# Reading a minibinder's interface with a MarR family regulator

The binder covers a surface where helices and strands of the target present greasy side chains among threonines, serines and arginines. The target is a DNA-binding MarR family transcriptional regulator from Alphaproteobacteria, possibly just one domain of it.

Target sequence: MLERSLTYLLSSIVEDGIGSANRIFEIRIGLSVRELRVLRLVRANPGITFTVLAERTKFERTLTSRTVSKLIKAGFIERSAIPSDARAFGLTITPDGVALCERADPLTAEFETLMLAPLSMAEREAFLSAVERLKVWIEGGYAGEVANRYPRARAGAKPFNRTRDFVGK

Starting binder, 76 residues: SDADAAIAAVKAENIGGLDYLLSEEDGPSEEFNDDELDRITAFKNEYQAADFDNPFDAFDAFMDFLMALDDEVRRR

Co-folded model of the target and the binder:
Amino acid sequence: MLERSLTYLLSSIVEDGIGSANRIFEIRIGLSVRELRVLRLVRANPGITFTVLAERTKFERTLTSRTVSKLIKAGFIERSAIPSDARAFGLTITPDGVALCERADPLTAEFETLMLAPLSMAEREAFLSAVERLKVWIEGGYAGEVANRYPRARAGAKPFNRTRDFVGK
Amino acid sequence: SDADAAIAAVKAENIGGLDYLLSEEDGPSEEFNDDELDRITAFKNEYQAADFDNPFDAFDAFMDFLMALDDEVRRR
Repeated sequence: MLERSLTYLLSSIVEDGIGSANRIFEIRIGLSVRELRVLRLVRANPGITFTVLAERTKFERTLTSRTVSKLIKAGFIERSAIPSDARAFGLTITPDGVALCERADPLTAEFETLMLAPLSMAEREAFLSAVERLKVWIEGGYAGEVANRYPRARAGAKPFNRTRDFVGK
Repeated sequence: SDADAAIAAVKAENIGGLDYLLSEEDGPSEEFNDDELDRITAFKNEYQAADFDNPFDAFDAFMDFLMALDDEVRRR
């Protein structure tokens, strides 16, 4: 039942949604939807390192590097030493980058409303809430359950401290 | 100094990124052919040994390499 598969349905929605919107974002904003995602991630996370940014974009590191270089050259983000941690070096958004995001925000909202058009307000709220809960579960507990049930080469792996995977300090 | 610490941090992070690209277990190493894997390894060794005047140069060298690698992969 491929057409009812969760991963197939979500992938199809995302791919078709981006595909329909991408040209308009390129014309009006000058960035693709993926490029805008990178800019928005930097806006949301001042001082973000490239490694963390690349992990959060959900696409290839080499594509992420190309996007970051384009945004730096265009003056929308900048490399900076982090004032609160002299050993940290990361990315910060510029005033021009903020202005670009502000132009893009209503366009993004318009496309999201259009994508959700067949759903009632109650259905939209329930859907977005369920998606947020699934995202948290997939990124944490689900991944842990998969690793526990389908261990790989663990007998050959060297021990390491797992308490530093996240949130642990 | 703060500048030396920043350079070291940038290099360490970017070496980790190159190790990720080469990882058979957790990384996308299957996406690269042998010539590309050799180029990543060679760059890692050169980058680790390199002296940079500032952290921006260390960052730029890494980004330039990733862009060059991306261009090569897209070309094939």

All structures and outcomes here are computed, and none is measured. Each step makes replacements in the reference, the best binder so far, and is compared with it.

## The surface around target F50 and F89

Step 1. Does F59->L/R74->K weaken or strengthen the binder's grip?

Result: It is predicted to weaken it greatly. In helix 3, binder F59 rests on target R79 and F89, while R74 sits near the like-charged target R66. Leucine gives up the ring, and lysine keeps the positive charge. The variant has no reliable placement, so lost aromatic packing is only a plausible cause.

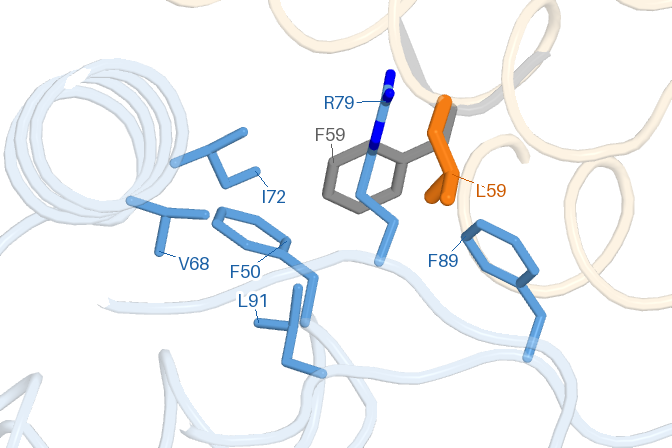
F59->L is overlaid on the reference pose near target R79 and F89, with the old side chain gray, the new one orange and target residues blue. In every panel, a dashed line is a polar contact in that particular model; the discussion ignores those that don't recur across predictions.

Step 2. Suppose V10->L/M63->D were present. Would the binder be poorer?

Result: Yes, far poorer in the prediction. Binder V10, in helix 1, touches target F89, and M63, in helix 3, lies against target F50, S65 and V68. No dependable complex emerges. Leucine stays greasy, but aspartate would bring charge into a largely nonpolar site, making it the likelier culprit.

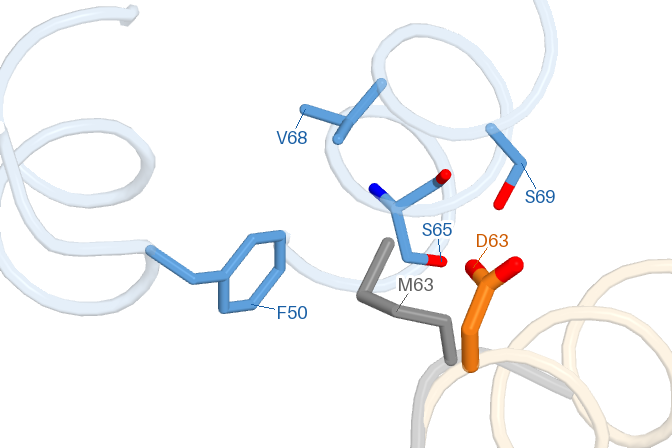
M63->D is superimposed on the reference pose beside target F50, S65 and V68.

Step 3. What is the call on E13->D/L66->I: keep, cut or indifferent?

Result: Cut; predicted binding worsens sharply. Binder E13 hydrogen-bonds to target T49 and T51, and L66 nestles against target F50 and S65. Aspartate shortens the reach, while isoleucine branches closer to the backbone. The variant's position is uncertain, and either change could be responsible.

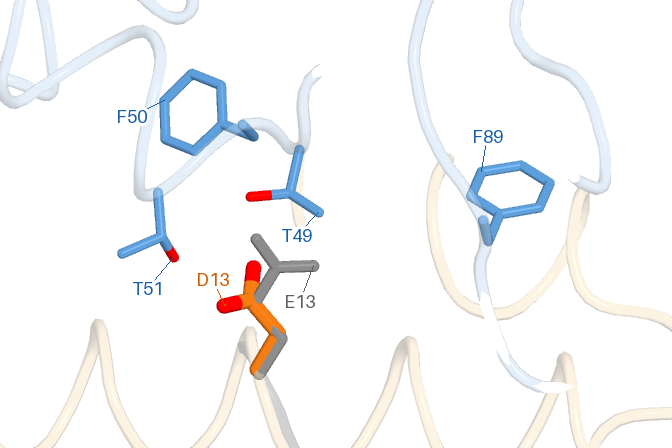
E13->D is overlaid on the reference pose near target T49 and T51.

Step 4. Does V10->R/M63->Y give the target a stronger partner?

Result: No, a much weaker one is predicted, with no settled pose. Arginine puts a charge where binder V10 meets target F89. Tyrosine may be too rigid and bulky for the space that flexible M63 fills beside target F50 and V68.

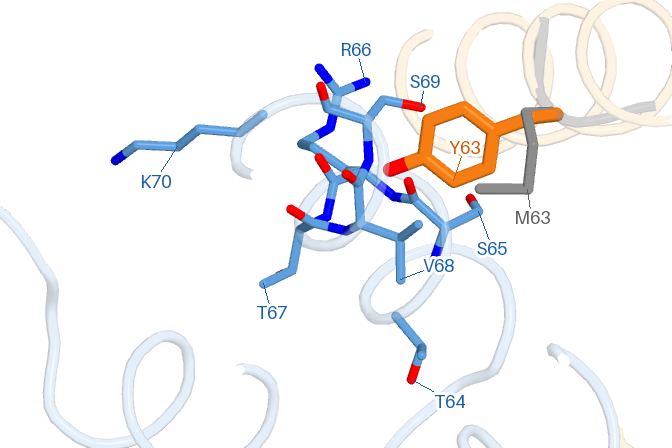
M63->Y is laid onto the reference pose near target S65, V68 and S69.

Step 5. With V10->T/M63->Q/D71->N, should we expect improvement?

Result: No, expect a steep decline. Threonine and glutamine roughly preserve shape but add polarity against target F89 and F50. Asparagine removes the charge behind binder D71's salt bridge to target R66. Any of these could explain why the model cannot place the binder with confidence.

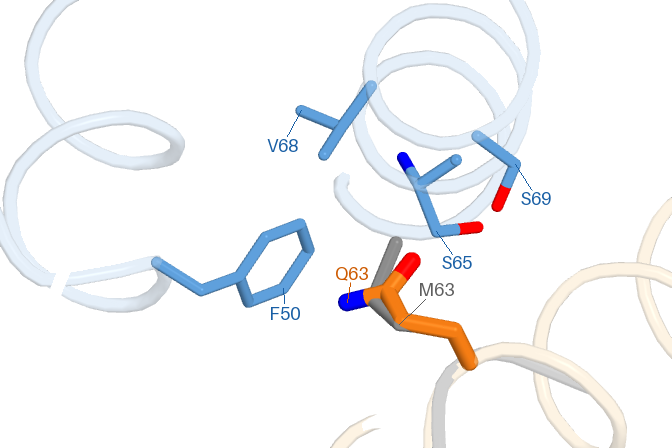
M63->Q is superimposed on the reference pose beside target F50, S65 and V68.

## The edge around target R61, T62 and R66

Step 6. Does V10->L/D70->P weaken or strengthen the association?

Result: It weakens the modelled association severely, leaving no trustworthy pose. Binder D70 hydrogen-bonds to target T62 and pairs with target R66. Proline can do neither and may distort helix 3, which seems more disruptive than leucine beside target F89.

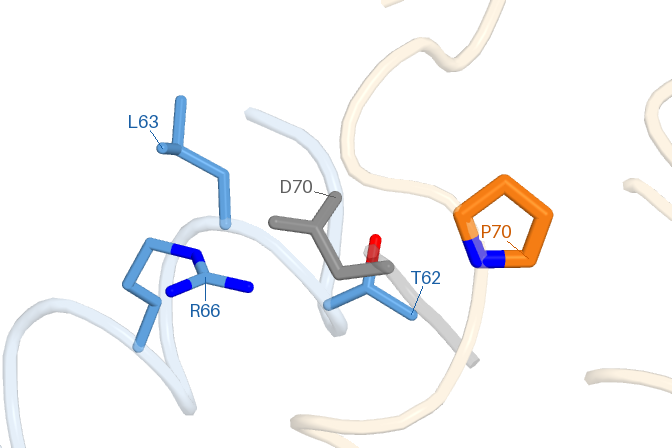
D70->P is overlaid on the reference pose near target T62, L63 and R66.

Step 7. Does V10->I/D71->Y loosen or tighten the grip?

Result: The predicted grip is far looser. Isoleucine adds little bulk beside target F89, whereas tyrosine forfeits binder D71's salt bridge to target R66. That loss is a reasonable suspect, although the variant yields no reliable structure to check.

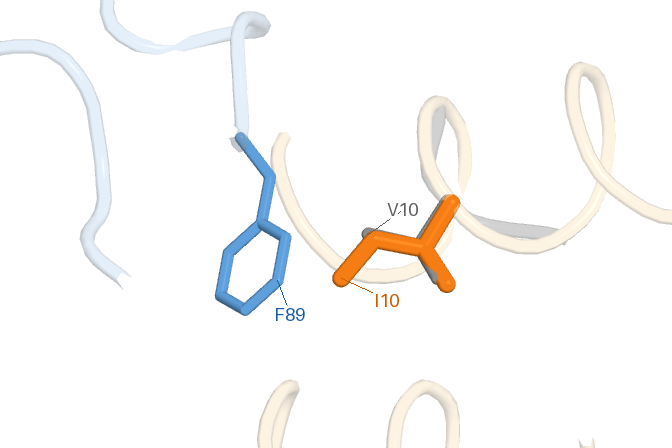
V10->I is laid onto the reference pose next to target F89.

Step 8. Would L66->A/D71->A make a poorer binder?

Result: Yes, a much poorer one by prediction, and its placement is unresolved. Alanine is too short to match binder L66's packing on target F50 and S65, and it cannot pair with target R66 as D71 does. Both losses may contribute.

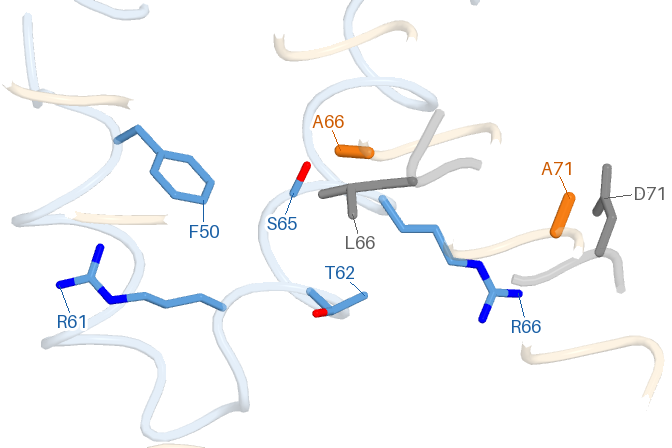
L66->A/D71->A is shown with target F50, S65 and R66.

Step 9. Keep, cut or indifferent on Y20->W/M63->L?

Result: Cut; computed binding worsens, though less drastically. Binder Y20 leans on target R61, and tryptophan enlarges that ring. Leucine preserves M63's greasiness but branches, perhaps fitting less well among target F50, S65 and V68. Again the pose is uncertain, and the starting design remains the reference.

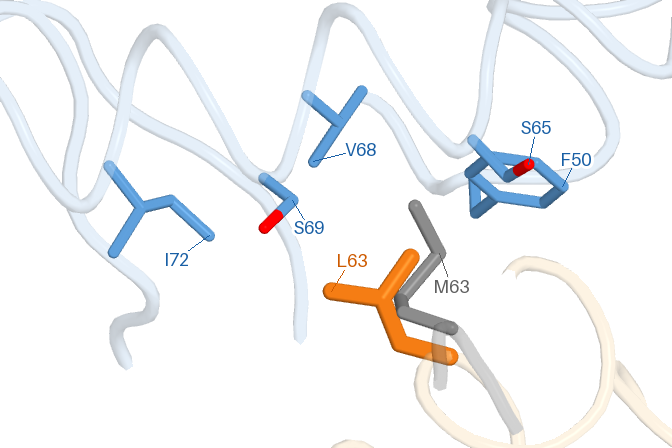
M63->L is shown beside target F50, S65 and V68.

## The target strands and the patch around T51

Step 10. Does E13->D/F56->Y/F59->W offer the target a stronger partner?

Result: Yes, a stronger one is predicted, and it becomes the reference. Binder W59 retains the phenylalanine's contacts with target R79 and F89 and also reaches V68, I72 and L91, plausibly filling a greasy hollow. Binder Y56 adds target S80 to its packing on R79 and F89. Binder D13 keeps hydrogen bonds to target T51 but loses the one to T49.

The pose shifts: binder D2 and A6 meet target R87, and M67 meets target S65, while Y20 leaves target R61. No single replacement can take the credit, but aspartate at 13 is evidently tolerated, which casts suspicion on L66->I in step 3.

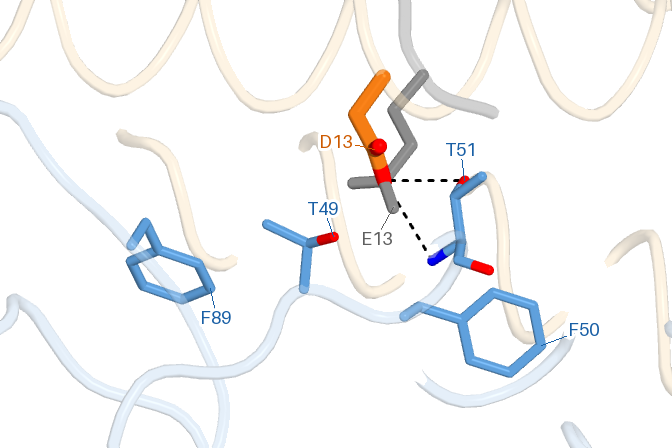
E13->D is shown beside target T49, F50 and T51.

Step 11. Should we expect D2->W/Y56->E to improve the binder?

Result: No, expect a large decline, with no credible pose. Tryptophan removes the salt bridge binder D2 now makes with target R87. Glutamate might pair with target R79, but it sacrifices Y56's ring against target R79, S80 and F89. Either loss could matter.

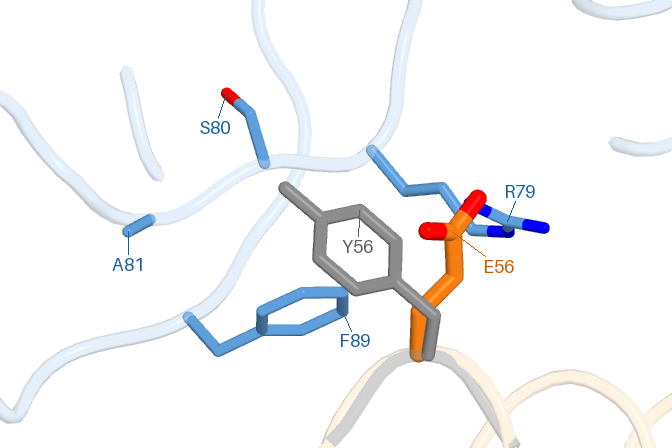
Y56->E is overlaid on the reference pose near target R79, S80 and F89.

Step 12. Does the V10->L/L22->I variant weaken or strengthen the association?

Result: It strengthens the predicted association, and both replacements carry forward. Binder L10 touches target F89 as valine did, while position 22 has no lasting target contact before or after. The pose moves, but the contacts do not explain the gain. Leucine's acceptance here suggests that its companions caused the declines in steps 2 and 6.

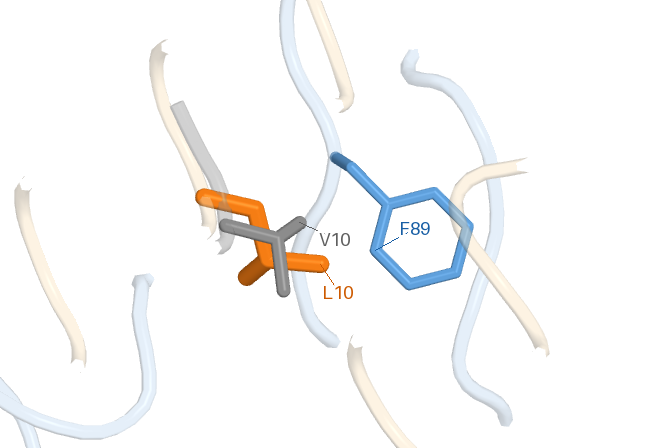
V10->L is shown next to target F89.

Step 13. What does G17->F/W59->F do to the grip?

Result: It strengthens the modelled grip, giving a new reference. Binder G17, in helix 1, only grazes target T51 and R61, whereas F17 lies against F50, T51, A54 and R61, apparently filling vacant space. Binder F59 keeps target R79, F89 and L91, and trades the F50 contact that W59 has in the preceding pose for I72.

Binder Y20 also gains a hydrogen bond to target R61, F32 reaches target T62, and E31 is no longer close to the like-charged target E60. The added ring is an attractive explanation, but its effect is not isolated.

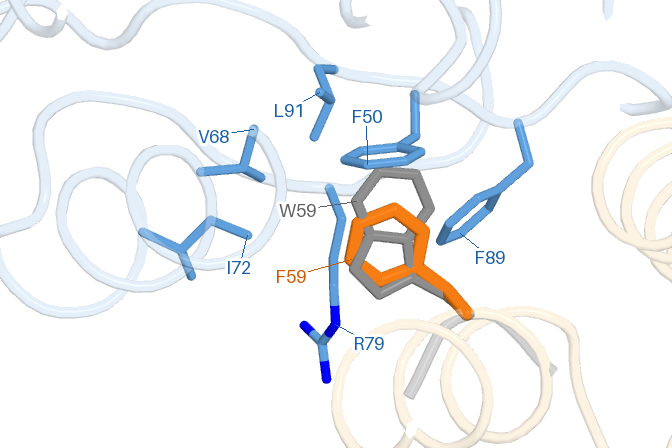
W59->F is shown among target F50, I72, R79, F89 and L91.

Step 14. Suppose D2->Q/F17->Q were present. Would the binder be poorer?

Result: Yes, markedly poorer in the model. Binder Q17 touches target T51 and hydrogen-bonds to R61, but loses F50 and A54. Binder Q2 merely brushes target P83 and S84, where D2 rests on A86 and R87. As the pose shifts, binder A5 leaves target R87, and hydrogen bonds from D13 to target T49 and Y20 to target R61 disappear. The new polar contact seems a poor exchange for these losses.

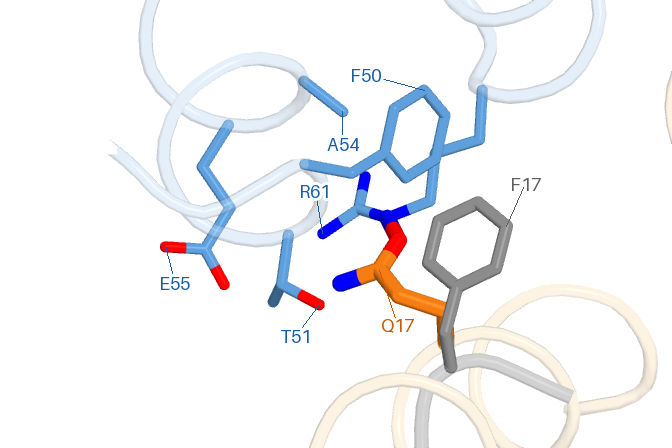
F17->Q is shown near target F50, T51, A54 and R61.

Step 15. Is F17->A/D60->K a keep, a cut or a matter of indifference?

Result: Cut; predicted binding falls steeply, and no convincing pose remains. Alanine removes the binder ring covering target F50, T51 and A54. Lysine replaces binder D60's salt bridge to target R79 with likely repulsion. Since the earlier references have only glycine at 17, the charge reversal may well contribute.

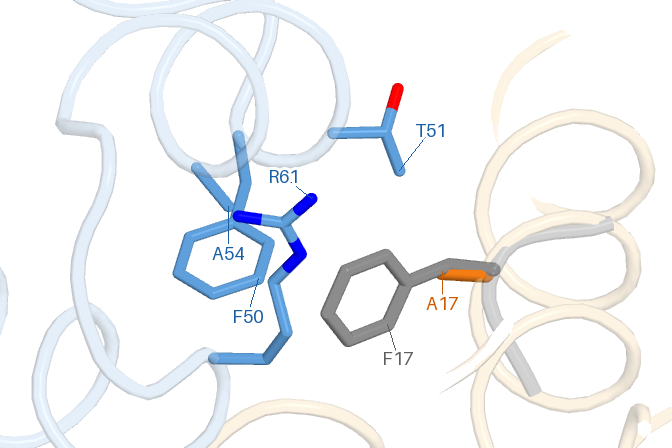
F17->A is laid onto the reference pose near target F50, T51, A54 and R61.

## The binder loop after helix 1

Step 16. Does E24->W/E25->W give the target a stronger partner?

Result: Yes, a stronger partner is predicted, and both replacements are kept. Binder E24 has no persistent target contact, and E25 only skims target R152. W24 now rests on target K158 and P159, and W25 on R152 and A155. Broad rings can cover proline, alanine and the carbon stems of basic side chains, which probably helps extend the interface. Binder A6 also gains a backbone-to-backbone hydrogen bond with target R87.

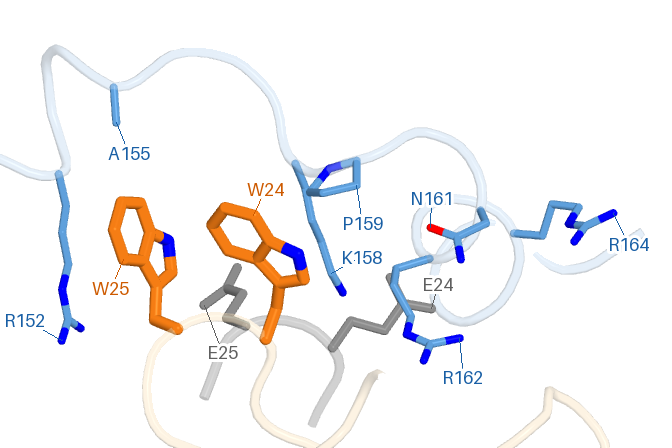
E24->W/E25->W is shown with target R152, A155, K158 and P159.

## What this target wants

The step 16 design is the best overall, predicted to bind far better than the start and with a confidently modelled interface. It carries V10->L/E13->D/G17->F/L22->I/E24->W/E25->W/F56->Y, with position 59 back at phenylalanine.

Final binder: SDADAAIAALKADNIGFLDYLISWWDGPSEEFNDDELDRITAFKNEYQAADFDNPYDAFDAFMDFLMALDDEVRRR

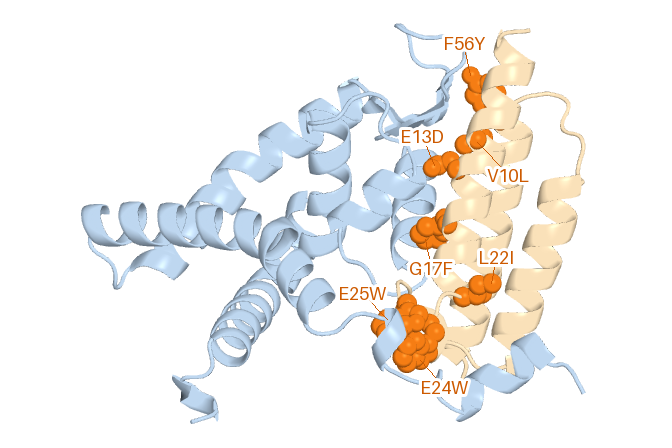
The final complex shows the target in pale blue and the binder in pale orange, with side chains that differ from the start as orange spheres.

The predictions favor a greasy center, with binder F17, F62, M63 and L66 on target F50, and leucine at 10 and aromatic rings at 56 and 59 on target F89. Tryptophans at binder 24 and 25 suit the target's C-terminal stretch.

Around that center, they favor a hydrogen-bonding acid at binder 13 for target T51, and aspartates at 60 for target R79 and at 70 and 71 for target R66. The final model also pairs binder D26 with target R152 and D34 with target R164, though neither position is varied.

They disfavor variants that replace binder M63 or L66, remove the rings at 17, 56 or 59, give up the acids at 2, 60 or 71, or put proline at 70. Because every step combines replacements, these preferences are inferred from combinations and remain tentative for any single position.